# Substitutions in a minibinder against a peptidoglycan binding-like protein

The target is a peptidoglycan binding-like domain-containing protein from Micromonosporaceae.

Target sequence: MLSTILRRLATAAAAGAILVGATLTMASPATAALPYPTCYGKRTAATFPDGALVYVPAVSSTGSTSCDLRMGNYNNEAVKVLQNAINKCNKPQNWAALVVDGDFGQKTKDYLLWAQEIRGTTVDGTYGPLTRDSLFWPLPSGAGCRQLA

Starting binder: MSKELEELLKEAIEKLENSDEHSAIIPINSDEEKKEADEILKELLKDKPYQFSVVKIKPGYIKVWLIKPGKN

All structures, and all judgments of whether binding rises, falls or holds, are computed rather than measured.

## Design 1

What happens when the binder takes Lys3 to Gln, Glu11 to Tyr and Glu21 to Leu? In its first helix, Lys3 has no stable contact and Glu11 grazes target Leu9, while loop residue Glu21 rests against target Ala22.

Predicted affinity is about the same. Leu21 only brushes target Val20 and Gly21, and the other two find no steady partner. The starting binder remains the template, the best design so far and the basis for the next.

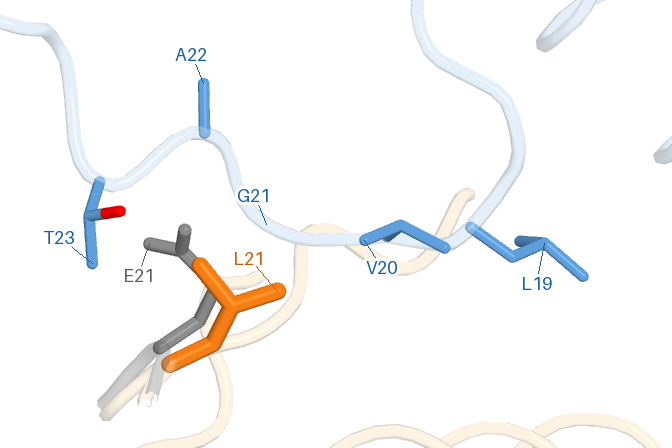
Glu21 to Leu near target Val20, Gly21 and Ala22, with the old side chain gray, the new one orange and target residues blue. Here and below, any dashes link polar atoms that lie close in one sampled model; the text goes by what most predictions agree on, which may be fewer bonds.

## Design 2

What does Pro27 to Phe do? This proline, in the binder's first strand, lies against target Ala12.

Binding is expected to stay similar, and the template is kept. In a shifted pose, Phe27 meets target Ala10 and Ala14 and hydrogen-bonds through its backbone to Thr11. Contacts lost by the binder's first helix may offset these gains.

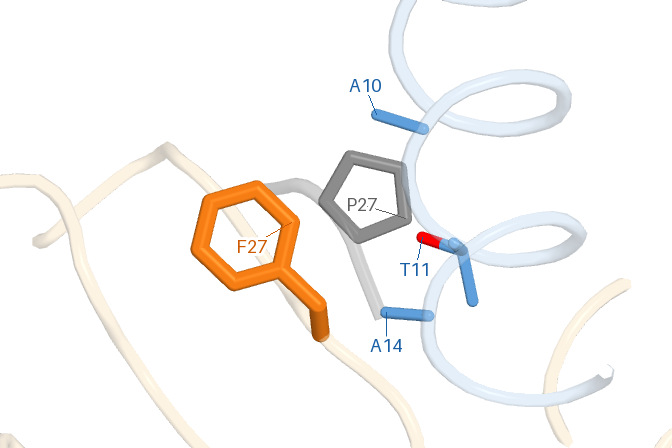
Pro27 to Phe beside target Ala10, Thr11 and Ala14, with the old binder overlaid on the new pose.

## Design 3

Does Asp31 to Glu matter? Asp31 sits in the binder's second helix, without a lasting target contact.

Predicted affinity is essentially unchanged, so the template stands. Glu31 keeps the negative charge and likewise does not engage the target.

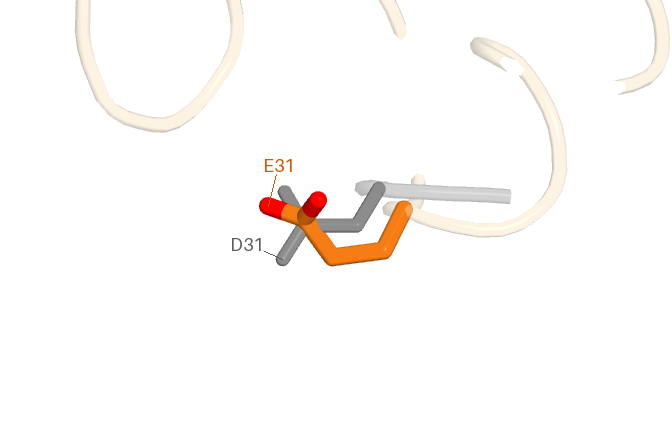
Asp31 to Glu, with no target residue close enough to draw.

## Design 4

How does Lys63 to Gln fare? From the binder's third strand, the lysine lies against target Glu117 and forms a salt bridge with it.

The design is a comparable predicted binder and is not adopted. Gln63 hardly reaches Glu117, suggesting that the salt bridge contributes little overall.

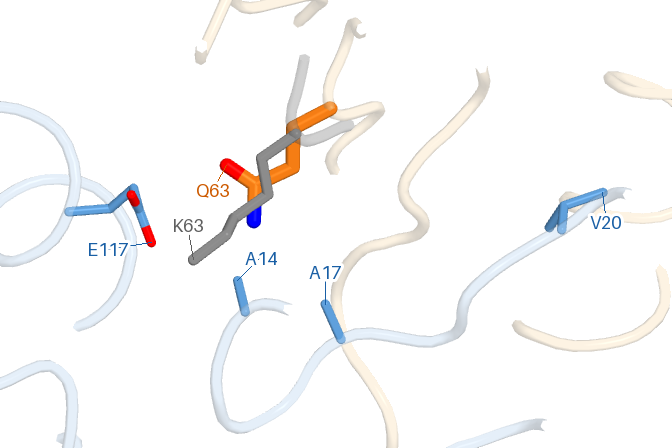
Lys63 to Gln near target Ala14, Ala17, Val20 and Glu117.

## Design 5

What comes of Ser23 to Ile, Asn29 to Tyr and Trp65 to Leu? Binder Ser23, in the first strand, skims target Leu19, Val20 and Gly21, and loop residue Asn29 grazes target Arg8. Trp65, in the third strand, nestles against target Trp95, Leu113, Trp114 and Glu117.

This is a far poorer predicted binder and is discarded. It cannot be placed reliably on the target. Losing the tryptophan is a plausible cause, but this design alone cannot separate the substitutions.

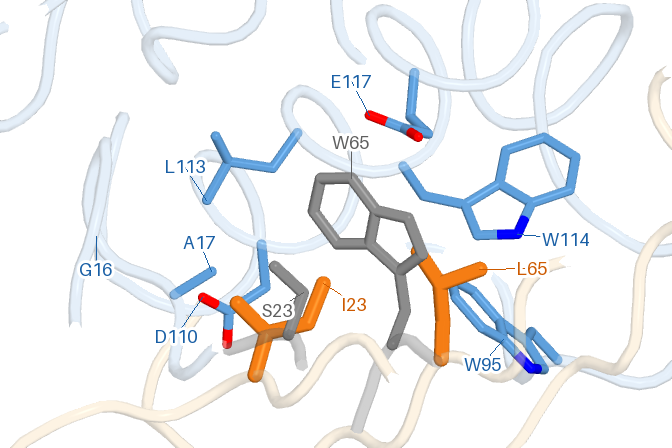
Trp65 to Leu and Ser23 to Ile, with target residues including Trp95, Leu113, Trp114 and Glu117.

## Design 6

What about Trp65 to Leu alone, at the binder position facing target Trp95, Leu113, Trp114 and Glu117?

Predicted affinity decreases sharply, and the template keeps Trp65. Again no dependable bound arrangement emerges, so this substitution is enough to cause a large loss. Leucine is hydrophobic too, but probably cannot cover this aromatic patch as the broad indole ring does.

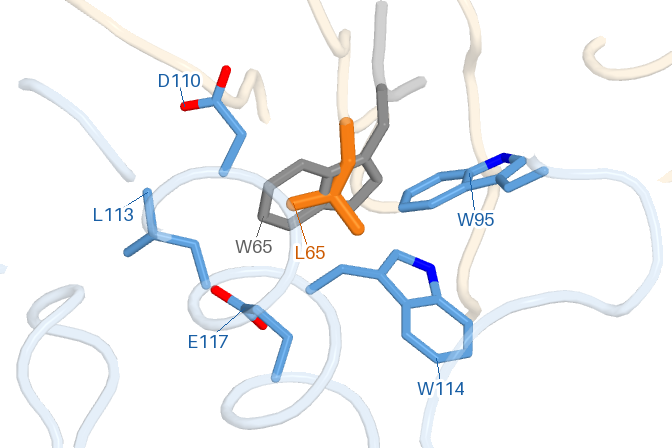
Trp65 to Leu among target Trp95, Asp110, Leu113, Trp114 and Glu117.

## Design 7

What follows from Ile25 to Val, Pro27 to Gln and Gly70 to Ser? In the binder's first strand, Ile25 contacts target Ile18 and Pro27 contacts target Ala12. Gly70, in the terminal loop, just reaches target Lys107.

The combination is a better predicted binder and becomes the template. The pose moves, and Ser70 lies against target Gln106 while hydrogen-bonding to the backbone of Lys107. Val25 and Gln27 make only glancing contacts, and binder Glu33 loses its salt bridge to target Arg8. The serine may anchor the loop, although the gain cannot be assigned to one substitution.

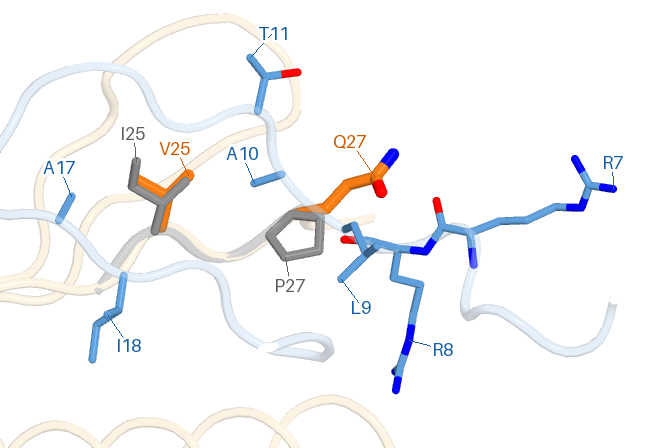
Ile25 to Val and Pro27 to Gln, with target residues including Arg7, Ala10 and Ile18.

## Design 8

How does Ser70 to Leu compare? The binder's serine touches target Gln106 and bonds to the Lys107 backbone.

It is expected to reduce affinity greatly, so Ser70 stays. Leu70 leans on target Lys107 but has no hydroxyl for the hydrogen bond. The pose changes, and binder Asn72 loses a backbone hydrogen bond to target Thr108. A small polar residue seems to suit this loop better.

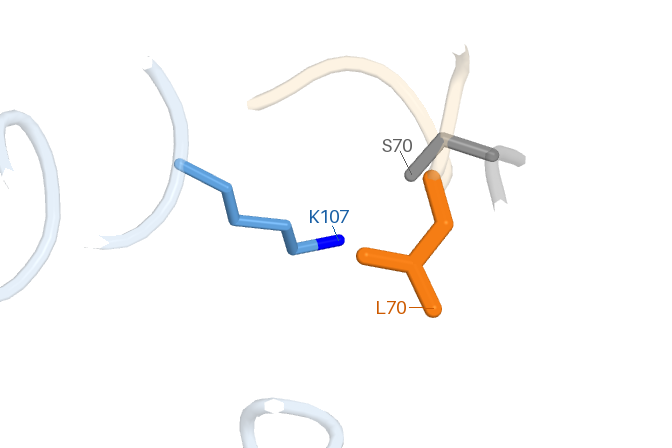
Ser70 to Leu beside target Lys107, with the old binder overlaid on the new pose.

## Design 9

What is the effect of Ser23 to Arg? In the current template, this first-strand serine has no steady target partner.

Predicted affinity increases, and Arg23 joins the template. It forms a salt bridge with target Asp110 and lies against Leu113. As the binder resettles, its His22 meets target Gln106 and its Ser53 meets target Pro92. Arginine likely fits because it offers both a positive tip for the acid and a long stem for the neighboring leucine.

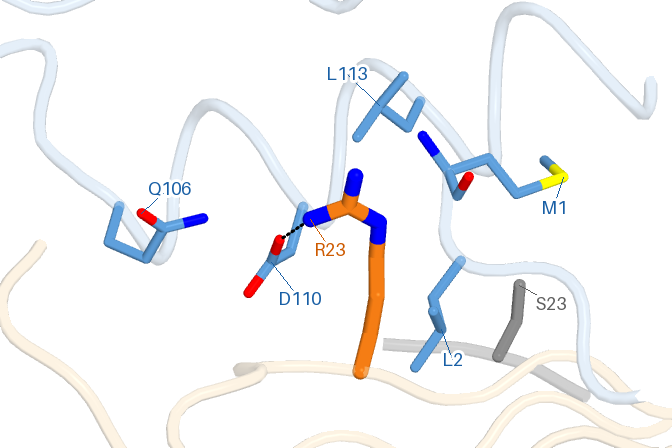
Ser23 to Arg near target Gln106, Asp110 and Leu113, with the old binder overlaid on the new pose.

## Design 10

What does His22 to Ser change? This binder loop residue rests against target Gln106.

The design is expected to be a stronger binder and is carried forward. Ser22 keeps that contact and hydrogen-bonds to target Gln106 and Asp110. In the adjusted pose, binder Arg23 settles against target Asp110, and binder Ile57 against target Glu117. The shorter side chain may let the loop approach this polar patch more closely.

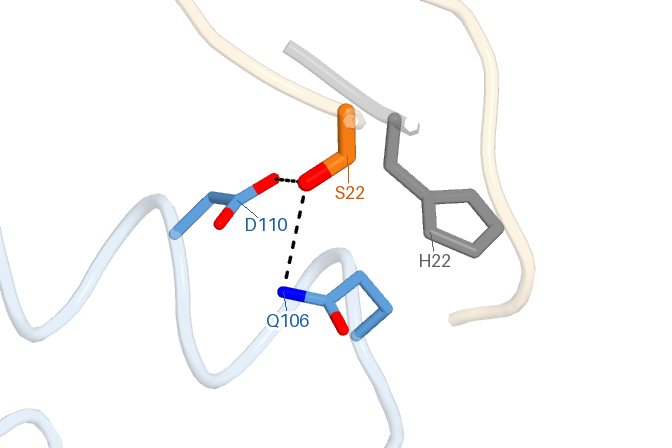
His22 to Ser beside target Gln106 and Asp110.

## Design 11

What results from Gln51 to Arg? In the binder's second strand, Gln51 touches target Trp95 and hydrogen-bonds to Tyr111 and the Ala96 backbone.

Predicted affinity decreases steeply, and Gln51 is retained. Arg51 still meets Trp95, but the pose moves and both hydrogen bonds disappear. Glutamine's amide can both donate and accept hydrogen bonds, a role the longer, donor-only arginine side chain probably cannot fill.

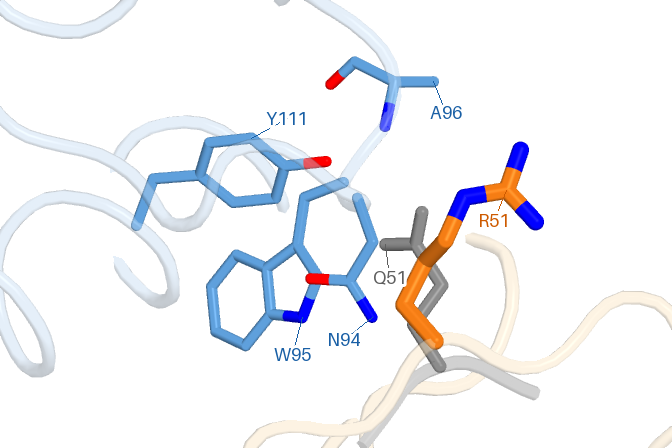
Gln51 to Arg near target Asn94, Trp95, Ala96 and Tyr111.

## Design 12

How do Glu21 to Ser, Arg23 to His and Trp65 to Leu fare together? Binder Glu21 now lacks a stable contact, Arg23 engages target Asp110 and Leu113, and Trp65 covers the patch around target Trp95 and Trp114.

The result is a much poorer predicted binder, leaving the template unchanged. Its position on the target is too uncertain to assign contacts. Trp65 to Leu could account for the loss, as in design 6, so the effects of the other two remain unknown.

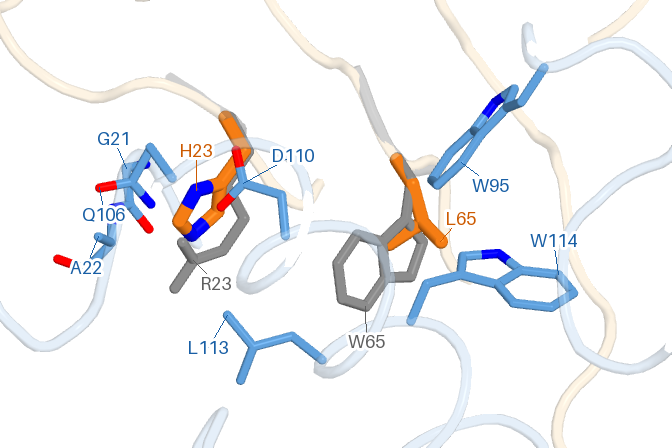
Arg23 to His and Trp65 to Leu near target Trp95, Asp110, Leu113 and Trp114, with the variant overlaid on the earlier pose.

## Design 13

Does Lys71 to Tyr make a difference? This binder loop residue forms backbone-to-backbone hydrogen bonds with target Gln106 and Lys107.

It is expected to reduce affinity and is dropped. Tyr71 keeps only the bond to Lys107. With the pose altered, binder Ser70 loses its hold on both target residues, and binder Asn72 no longer rests on target Val99. The bulky ring may disturb how the whole loop sits.

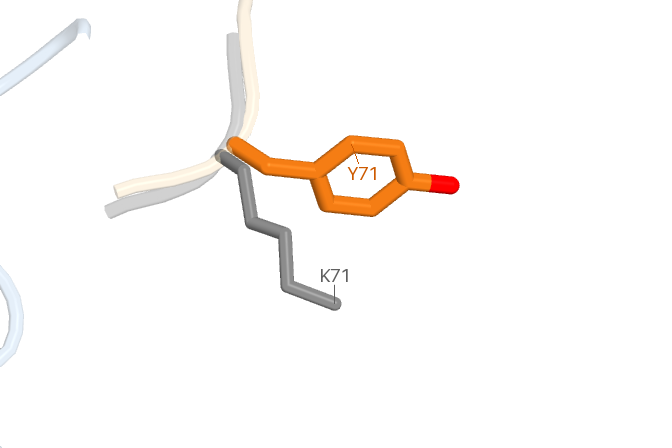
Lys71 to Tyr, with the old binder overlaid on the new pose and no target residue close enough to draw.

## Design 14

What happens with Ile57 to Ala? The isoleucine, in the binder's second strand, leans against target Glu117.

The design is expected to be a far weaker binder, so Ile57 remains. Ala57 makes no lasting contact, and the binder shifts, bringing its Glu4 and Leu8 against target Arg8. Those contacts evidently do not compensate, and isoleucine's bulk may help seat the strand.

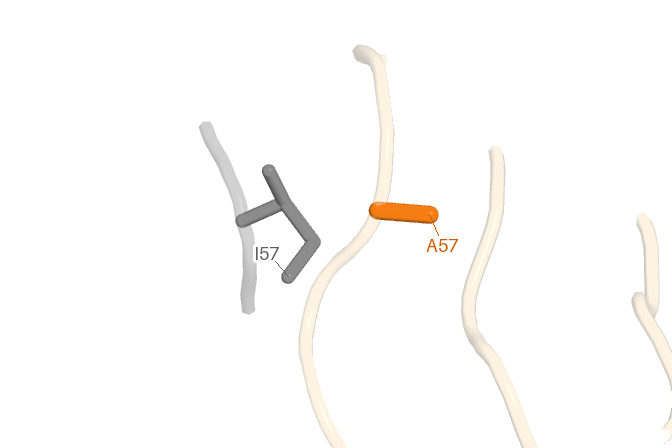
Ile57 to Ala, with the old binder overlaid on the new pose and no target residue within drawing range.

## Design 15

What do Val25 to Phe, Ser53 to Trp and Lys71 to Tyr do together? Binder Val25 has no steady partner, and Lys71 bonds to the target backbone at Gln106 and Lys107. Ser53, in the second strand, sits among target Pro92, Trp95 and Trp114, hydrogen-bonding to the last.

Predicted affinity decreases greatly, and none is kept. No trustworthy pose is found. Tryptophan may overcrowd the serine's niche, but it is not tested alone, and Lys71 to Tyr is already unfavorable.

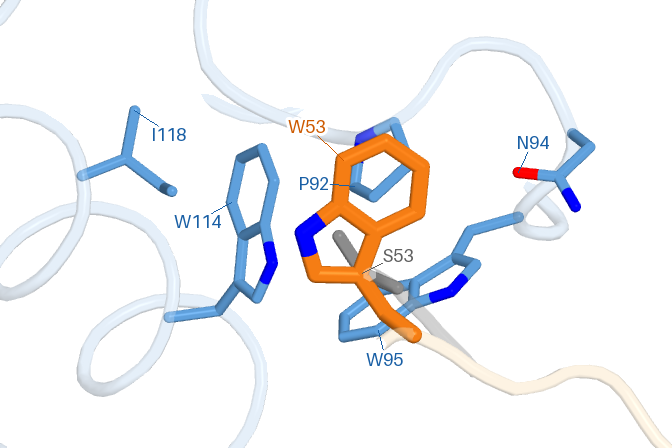
Ser53 to Trp among target Pro92, Asn94, Trp95, Trp114 and Ile118.

## Design 16

What comes of Ile28 to Val, Phe52 to Leu and Val55 to Ala? Binder Ile28, in the first strand, has no stable target contact. In the second strand, Phe52 hydrogen-bonds through its backbone to target Asn94 and Trp95, and Val55 touches target Trp114 and Ile118.

This is a far poorer predicted binder and is set aside. Val28 remains unengaged and Leu52 keeps the backbone bonds, but Ala55 only grazes its partners. The pose shifts, and binder Ser53 loses its packing against target Trp114. Reduced hydrophobic contact may be responsible, though the other substitutions could also affect the binder's fold.

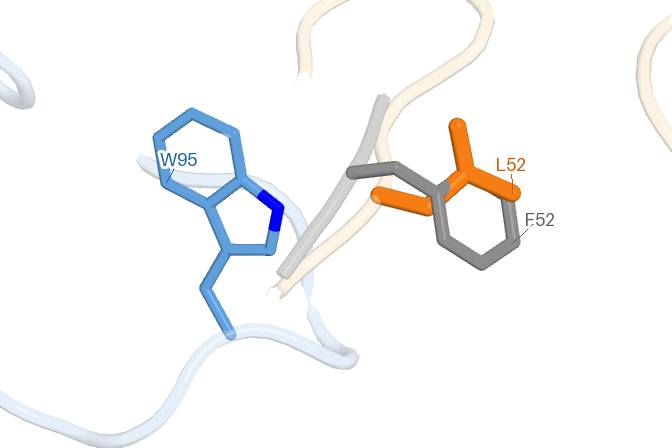
Phe52 to Leu beside target Trp95.

## What does this target want from a binder?

The best overall is design 10, a far better predicted binder than the start, with a confidently modelled interface. It carries His22 to Ser, Ser23 to Arg, Ile25 to Val, Pro27 to Gln and Gly70 to Ser.

Final sequence: MSKELEELLKEAIEKLENSDESRAVIQINSDEEKKEADEILKELLKDKPYQFSVVKIKPGYIKVWLIKPSKN

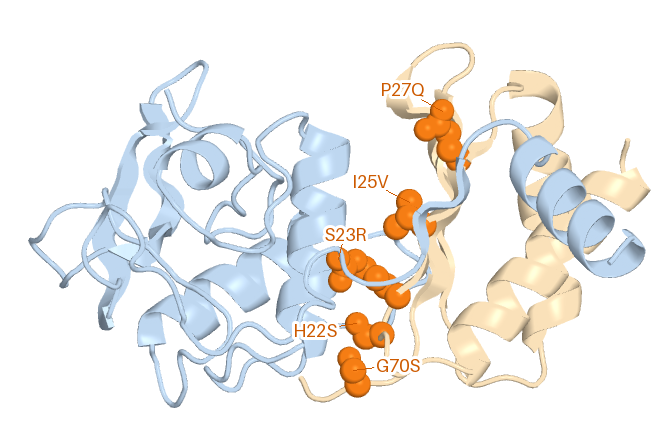
The final complex, with the target pale blue, the binder pale orange and side chains that differ from the start as orange spheres.

The predictions favor a hydrophobic strand surface over target Trp95, Leu113, Trp114 and Ile118. Binder Trp65 supplies its large aromatic center, accompanied by branched Val55 and Ile67, with Ile57 against target Glu117.

Around this core, they favor well-matched polar groups on the binder: a small hydroxyl at 22 and a long positive side chain at 23 facing target Asp110, an amide at 51 for target Ala96 and Tyr111, and serine at 70 in a loop that bonds to the target backbone. The charge at binder position 63 appears dispensable.

They disfavor leucine at binder positions 65 or 70, arginine at 51, alanine at 57 and, less severely, tyrosine at 71. Enlarging Ser53 or shrinking Val55 also looks risky, though that evidence comes only from combined substitutions.